User: A tryptophan stands out on a loop of my target, the thiol reductase thioredoxin from Flavobacteriales. How does my nanobody meet it?

Target: MSKFGELIDSEMPILLDFYTDWNEASTSMHPVLKDVAAAIGDKGKVIKINVDKNNELAQALRIKGLPTLMIYKSGEMVWRQSGEQDANTLINLLNEFI

Starting nanobody: QVQLQESGGGLVQAGGSLRLSCAASGYTYGISHMAWYRQAPGKEREFVAAIQRGGKTFYADSVKGRFTISRDNAKNTVYLQMNSLKPEDTAVYYCAAFYYRRGVSSYYWGQGTQVTVSS

Backbone model:
């Protein structure tokens, strides 16, 4: 089982954020994700994935724009969208899967 | 739409230098960053260097001190000066541009240019 497969094999929802260190649009999500993590607490996880260090995974998931956000639950992708998102939107989405 | 054209690849002996160029054309005003990536046979494509519109640069650890990325805004061209080349630098080098629109930075890729470093 891959490390990614182990990561998403969780009963709680996992919010993934795909980013690069040098792309401001994608790193602007980091404060938003901090707020999301604070709001969700231990009911879900927020994980950031650097696409430059995970190129094969990003290609397999067809990451074509940054940021790209995904929610997984029990190994299944239940939501995906490219582009910046606000904290309330992400919190509401995560709550649907808790 | 952005088009990217790389040039400057070739065969060079270890310890030598090459300068790659990548010219951007089309709707270039939305480009926020330009970058170089490389892919060696049998390996993942990996990040090499990036430059923001404002001139800030980023480098992979494996090329720091040997490679320099720079930009000519008048020509919409980014350069990669590669010094002290090693056989492990052998790869197809890809230019990438990140176009920002409506909260999304989208990738545009060039066709690649081969760099071969012989021992």
């Amino acid at each position: 089982m891959s490390k990614f497969g182990e990561l998403i094999d969780s009963e709680m929802p996992i919010l993934l954020d795909f980013y690069t260190d040098w792309n401001e649009a994608s790193t602007s999500m980091h404060p938003v994700l901090k707020d999301v993590a604070a709001a969700i607490g231990d009911k879900g996880k927020v994980i950031k994935i650097n696409v430059d260090k995970n190129n094969e995974l990003a290609q397999a998931l067809r990451i074509k724009g940054l940021p790209t956000l995904m929610i997984y639950k029990s190994g299944e992708m239940v939501w995906r969208q490219s582009g910046e998102q606000d904290a309330n939107t992400l919190i509401n989405l995560l709550n649907e899967f808790i | 739409q952005v088009q990217l054209q790389e040039s400057g690849g070739g065969l060079v002996q270890a310890g030598g230098s090459l300068r790659l160029s990548c010219a951007a054309s089309g709707y270039t005003y939305g480009i926020s960053h330009m970058a170089w990536y490389r892919q060696a046979p049998g390996k993942e494509r990996e990040f090499v260097a990036a430059i923001q519109r404002g001139g800030k640069t980023f480098y992979a650890d494996s090329v720091k001190g040997r490679f320099t990325i720079s930009r000519d805004n008048a020509k919409n061209t980014v350069y990669l000066q590669m010094n002290s080349l090693k056989p492990e630098d052998t790869a197809v080098y890809y230019c990438a541009a990140f176009y920002y629109r409506r909260g999304v930075s989208s990738y545009y890729w060039g066709q690649g240019t081969q760099v071969t470093v012989s021992s």

Expert: It surrounds that residue, Trp22, with His33, Ala35, Tyr37, Phe47, Ala50, Phe58 and Phe98. Its CDR3 loop also forms backbone hydrogen bonds with the target's Lys64, Leu66 and Glu84. Numbering runs sequentially along each chain, not by an antibody scheme. All structures and binding outcomes here are computed, not measured.

User: What does the mutation Ala50 to Thr do?

Expert: Ala50, in CDR2, lies against the target's Trp22. Threonine is predicted to weaken binding, so the starting design remains the incumbent, the best so far. No reliable bound structure emerges, but a branched side chain may crowd the tryptophan's indole ring.

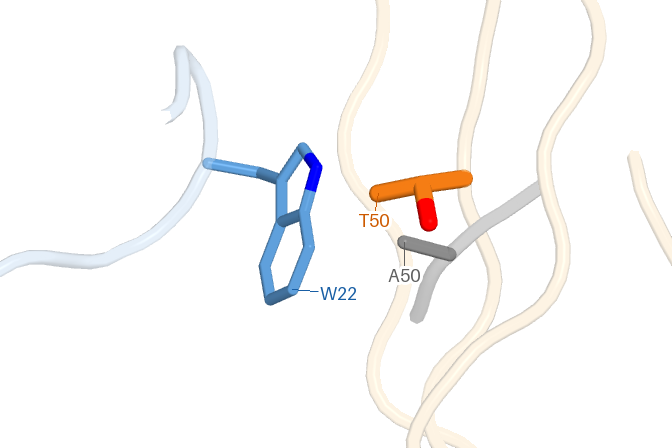
Ala50 to Thr beside Trp22, with the old side chain gray, the new one orange and the target blue. These views use one predicted model apiece and draw its polar contacts as dashes; the text counts only contacts that most of the models share.

User: And His33 to Ala?

Expert: His33, in CDR1, touches the target's Trp22 and Asn23 and hydrogen-bonds to the Trp22 backbone. Alanine comes out ahead in the prediction and joins the incumbent. It still touches Trp22, while binder residues Gln52, Phe58 and Phe98 gain contacts with the target's Glu24, Asp21 and Asn23, respectively. Hydrogen bonds to the target's Asn55 and Lys64 also disappear, but the smaller residue may let the tryptophan loop settle closer.

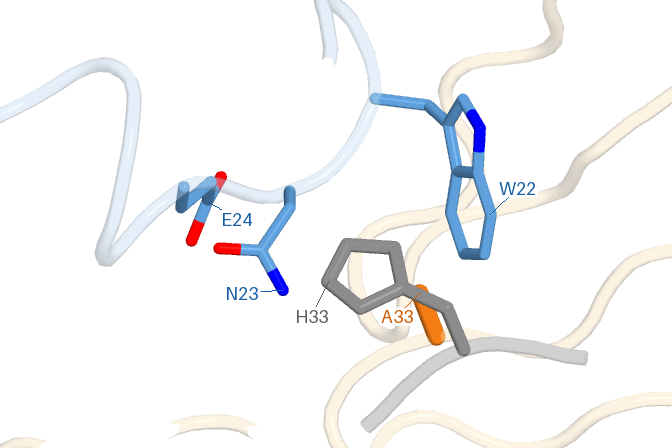
His33 to Ala beside the target's Trp22, Asn23 and Glu24.

User: What about Ala33 to Tyr?

Expert: That alanine touches only Trp22 on the target. Tyrosine is predicted to be very harmful, so alanine stays. The model cannot place this variant with confidence; like the histidine comparison, the result suggests little room for a ring here.

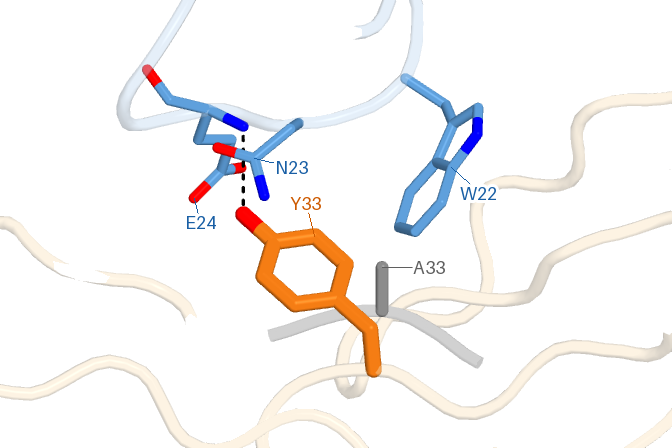
Ala33 to Tyr near the target's Trp22, Asn23 and Glu24.

User: How does Ser106 to Tyr fare?

Expert: Ser106, in CDR3, only grazes the target's Lys64. The mutation is predicted to strengthen binding and is kept. Tyrosine merely brushes the target's Lys64 and Gly65, so the contacts do not explain the gain.

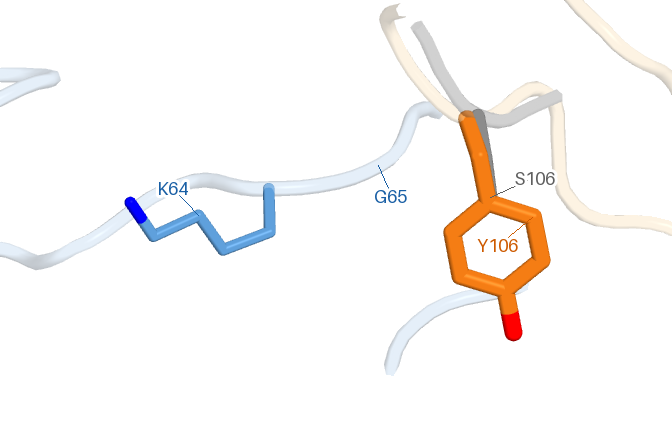
Ser106 to Tyr beside the target's Lys64 and Gly65.

User: This round pairs Phe58 to Tyr with Tyr107 to Phe. What happens?

Expert: Phe58, in CDR2, rests on the target's Asp21 and Trp22, and Tyr107, in CDR3, on its Leu66. The pair comes out behind in the prediction and is dropped. Tyr58 keeps only Trp22, Phe107 adds the target's Lys64, and the binder's Tyr37 loses a hydrogen bond it makes to Trp22 in the incumbent. Either adding or removing a hydroxyl could be responsible.

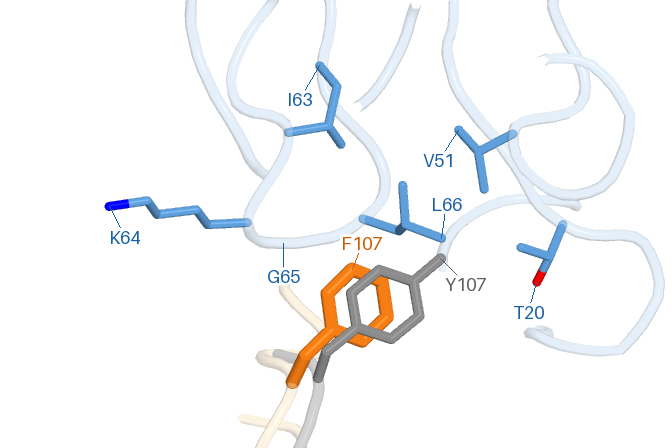
Tyr107 to Phe among target residues including Lys64, Gly65 and Leu66.

User: What of Ala50 to Ile?

Expert: Ala50 still sits against the target's Trp22. Isoleucine is predicted to weaken binding greatly, and the incumbent stands. There is no trustworthy pose, but both threonine and the larger isoleucine plausibly take space the indole needs.

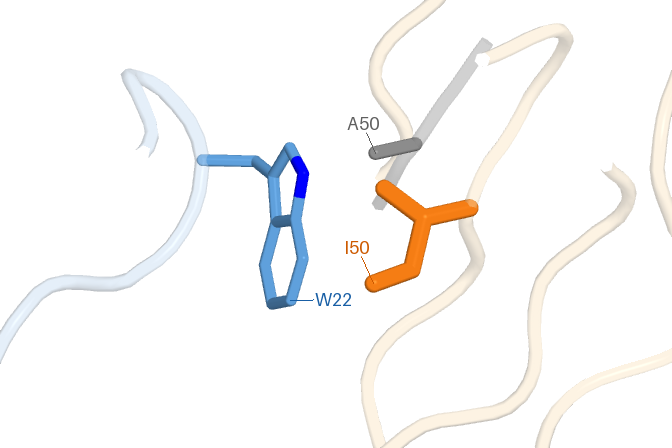
Ala50 to Ile next to the target's Trp22.

User: And Gln52 to Thr with Tyr107 to Gln?

Expert: In the incumbent, Gln52 of CDR2 hydrogen-bonds to the target's Trp22 backbone, and Tyr107 leans on its Leu66. Together the mutations are predicted to be harmful, so neither is kept. Thr52 hardly reaches Trp22, Gln107 only skims the target's Lys64 and Leu66, and the binder's Tyr37 loses its bond to Trp22. Shorter reach at 52 or lost hydrophobic surface at 107 could each contribute.

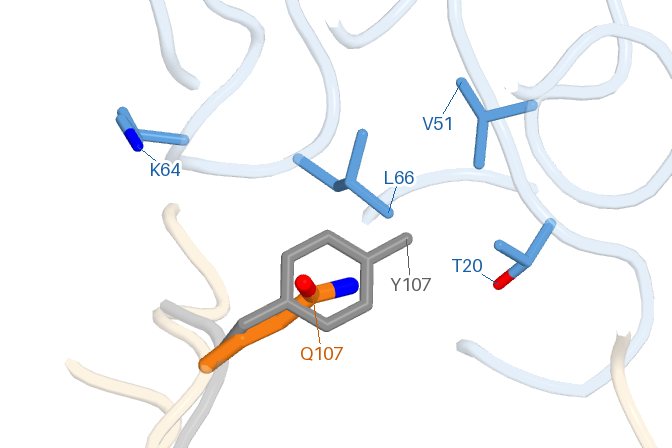
Tyr107 to Gln near the target's Thr20, Val51, Lys64 and Leu66.

User: What does Ser105 to Tyr do?

Expert: Ser105, in CDR3, hydrogen-bonds to the target's Asn23 and pairs backbone to backbone with its Leu66. Tyrosine comes out far behind in the prediction, leaving the incumbent unchanged. No dependable pose results; in these surroundings, the ring may lack room.

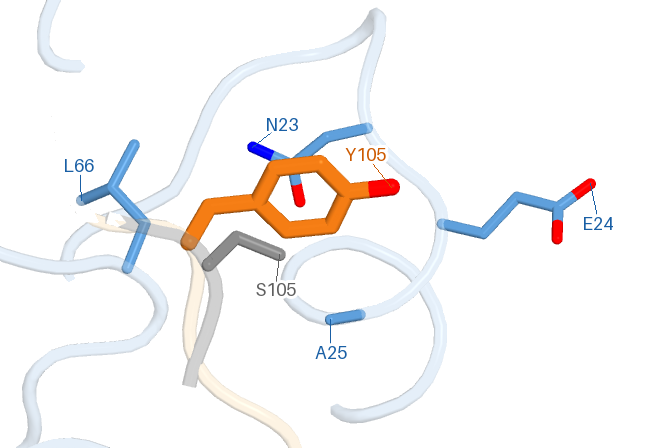
Ser105 to Tyr beside the target's Asn23, Glu24, Ala25 and Leu66.

User: How about Phe98 to Val?

Expert: Phe98, in CDR3, spans the target's Trp22, Asn23 and Leu66. Valine is predicted to weaken binding and is set aside. It retains only Trp22, which the binder's Tyr107 now also touches. Valine is probably too short to fill the space.

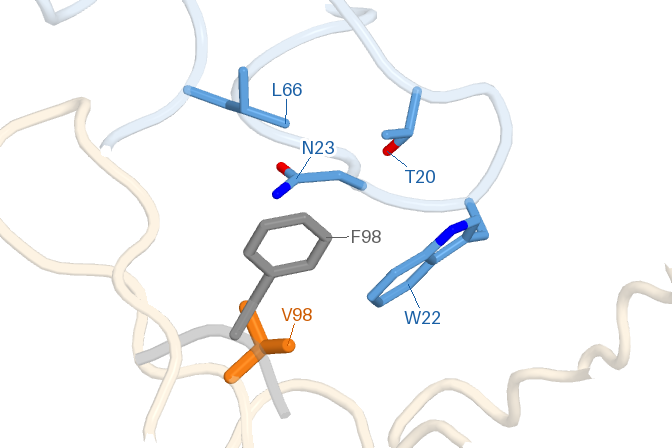
Phe98 to Val among the target's Thr20, Trp22, Asn23 and Leu66.

User: And Phe98 to Leu together with Tyr107 to Leu?

Expert: Both rings touch the target's Leu66, and Phe98 also meets its Trp22 and Asn23. This pair is predicted to be helpful and makes the new incumbent. Leu98 holds Trp22 and Asn23, Leu107 trades Leu66 for Trp22, and the binder's Tyr106 settles against the target's Gly65. Leucine at 98 may offer reach that valine lacks with less bulk than phenylalanine, though this round cannot separate the mutations.

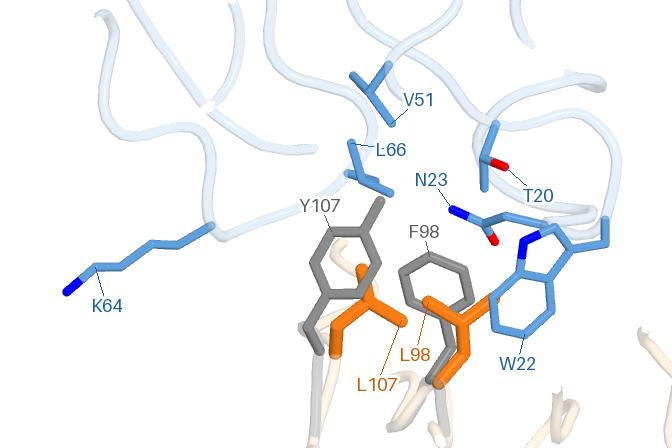
Phe98 to Leu and Tyr107 to Leu around the target's Trp22, Asn23 and Leu66.

User: What about Phe58 to Met with Ser105 to Leu?

Expert: Phe58 contacts the target's Trp22, while Ser105 bonds to its Asn23 and Leu66. The prediction puts this variant far behind, so it is discarded. With no reliable pose, the cause is uncertain: it could be lost aromatic packing, the missing serine hydroxyl, or both.

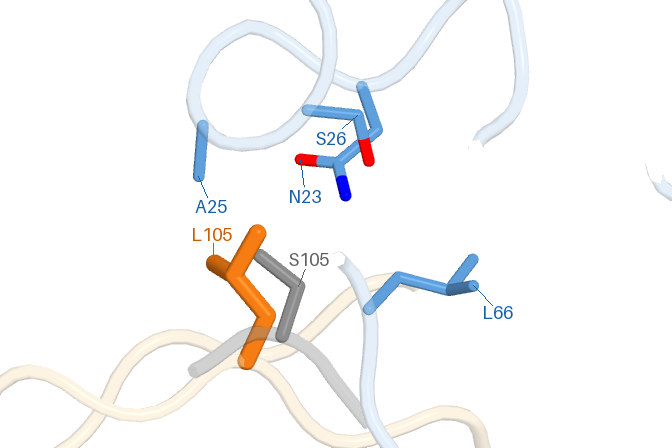
Ser105 to Leu, laid onto the incumbent's pose, near the target's Asn23, Ala25, Ser26 and Leu66.

User: How do Ser105 to Tyr and Leu107 to Tyr fare together?

Expert: Ser105 has those same bonds, and Leu107 touches the target's Trp22. The combination is predicted to strengthen binding and becomes the incumbent. Tyr105 lies against the target's Asn23 and Ala25 and keeps the backbone bond to Leu66. Tyr107 covers the target's Trp22, Lys64 and Leu66, with a backbone bond to Lys64. Elsewhere, the binder's Glu44 gains a hydrogen bond to the target's Glu56 backbone, while Tyr100 releases the target's Ala25 and Glu84, and Val104 its Gly83.

This design differs from the earlier Ser105 to Tyr variant only in having Leu98 instead of Phe98. The smaller residue may make room for the ring at 105.

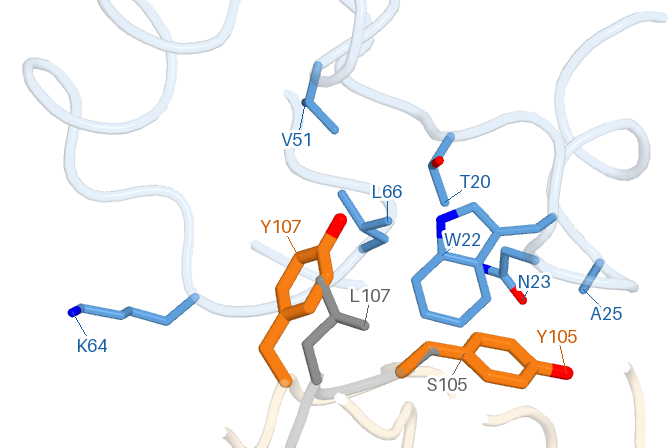
Ser105 to Tyr and Leu107 to Tyr with the target's Trp22, Asn23, Ala25, Lys64 and Leu66.

User: What happens with Tyr105 to Met and Tyr106 to Gln?

Expert: Tyr105 meets the target's Asn23, Ala25 and Leu66, whereas Tyr106 just brushes its Lys64 and Gly65. Replacing both is predicted to be very harmful, so the tyrosines stay. No convincing complex forms in the model. Losing the ring's packing at 105 may matter, but the effect of 106 cannot be separated out.

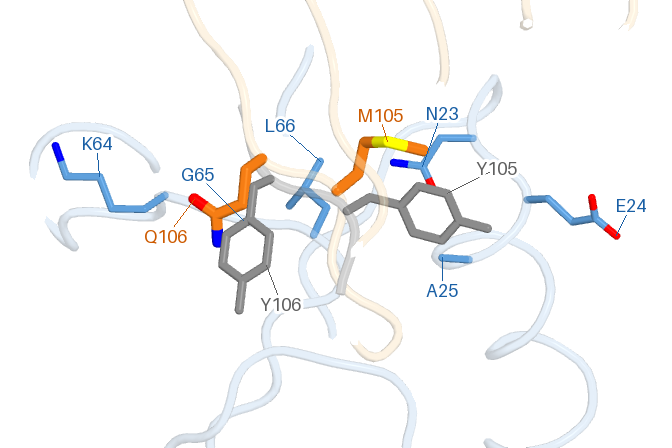
Tyr105 to Met and Tyr106 to Gln near the target's Asn23, Ala25, Lys64 and Gly65.

User: And Leu98 to Val?

Expert: Leu98 rests against the target's Trp22 and Asn23. Valine is predicted to weaken binding sharply, and leucine remains. The pose is unresolved, but the result agrees with the earlier suggestion that valine has too little reach here.

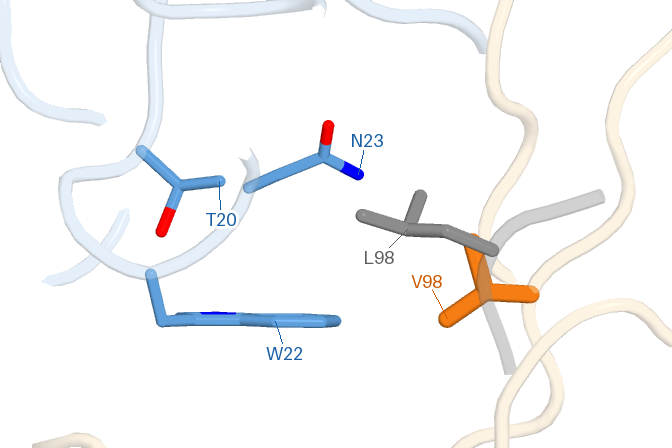
Leu98 to Val beside the target's Thr20, Trp22 and Asn23.

User: What about Ser32 to Ile with Tyr106 to Arg?

Expert: Ser32, in CDR1, has no consistent target contact, and Tyr106 only skirts the target's Lys64 and Gly65. The pair comes out far behind in the prediction and is dropped. It has no reliable pose, and such sparse contacts explain little. Arginine might be repelled by Lys64, or isoleucine might distort CDR1.

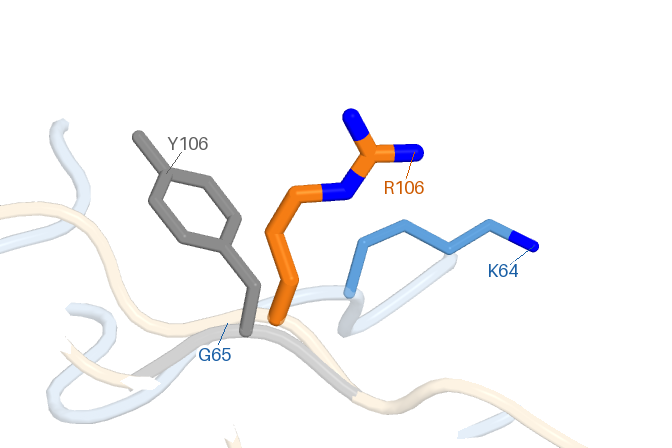
Tyr106 to Arg, laid onto the incumbent's pose, beside the target's Lys64 and Gly65.

User: How does Gln52 to His with Val104 to Met do?

Expert: Gln52 bonds to the target's Trp22 backbone, and Val104, in CDR3, nestles against its Gly65 and Ser82. A large weakening of binding is predicted, so the incumbent holds. The model finds no firm placement. Histidine may miss the hydrogen bond, or methionine may be too long for valine's niche.

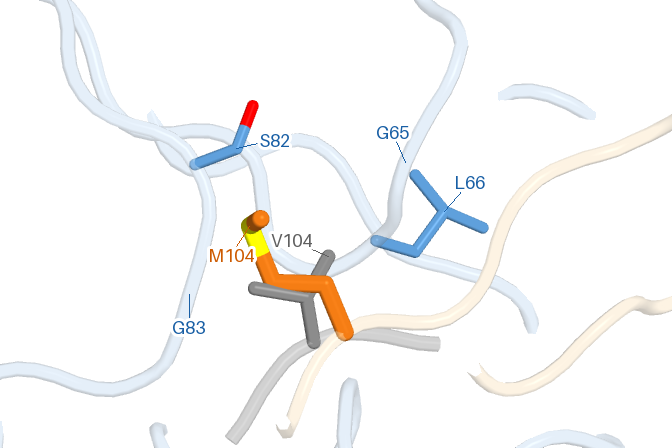
Val104 to Met among the target's Gly65, Leu66, Ser82 and Gly83.

User: And Tyr107 to His?

Expert: Tyr107 touches the target's Trp22, Lys64 and Leu66 and bonds to the Lys64 backbone. Histidine is predicted to be very harmful and is not kept. No credible pose is available, but a smaller, more polar ring probably covers this largely hydrophobic patch less well.

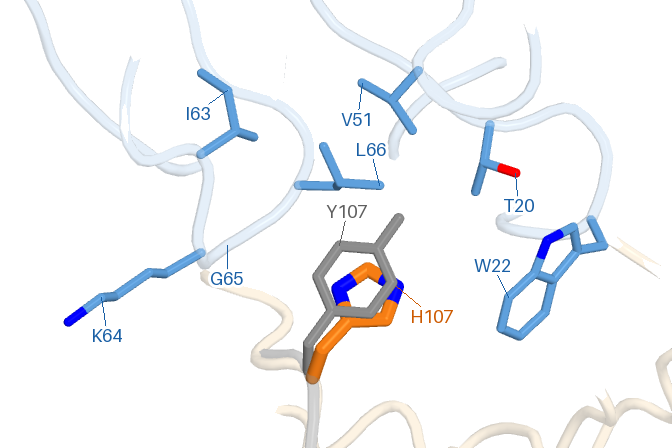
Tyr107 to His among target residues including Trp22, Lys64 and Leu66.

User: Which design is best overall, and what does this target want?

Expert: The incumbent, carrying His33 to Ala, Phe98 to Leu, Ser105 to Tyr and Ser106 to Tyr, comes out far ahead of the start in the prediction.

Best design: QVQLQESGGGLVQAGGSLRLSCAASGYTYGISAMAWYRQAPGKEREFVAAIQRGGKTFYADSVKGRFTISRDNAKNTVYLQMNSLKPEDTAVYYCAALYYRRGVYYYYWGQGTQVTVSS

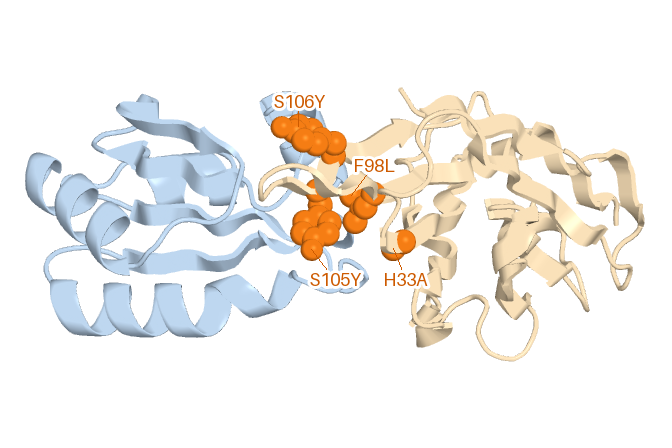
The whole final complex, with the target pale blue, the binder pale orange and side chains that differ from the start as orange spheres.

The predictions favor a roomy hydrophobic pocket for the target's Trp22. On the binder, that means alanines at 33, 35 and 50, aromatic walls from Tyr37, Phe47 and Phe58, and Gln52 reaching the tryptophan's backbone. Positions 35, 37 and 47 are never varied, and 52 and 58 change only in paired mutations, so their preferences are less certain.

In CDR3, they favor backbone pairing from Gly103, Tyr105 and Tyr107 to the target's Glu84, Leu66 and Lys64, with compact Val104 alongside. Leucine suits position 98, and tyrosines suit 105 through 107, although the benefit at 106 is unexplained. They disfavor rings at 33, branched residues at 50, valine at 98, histidine at 107, and Tyr105 combined with Phe98.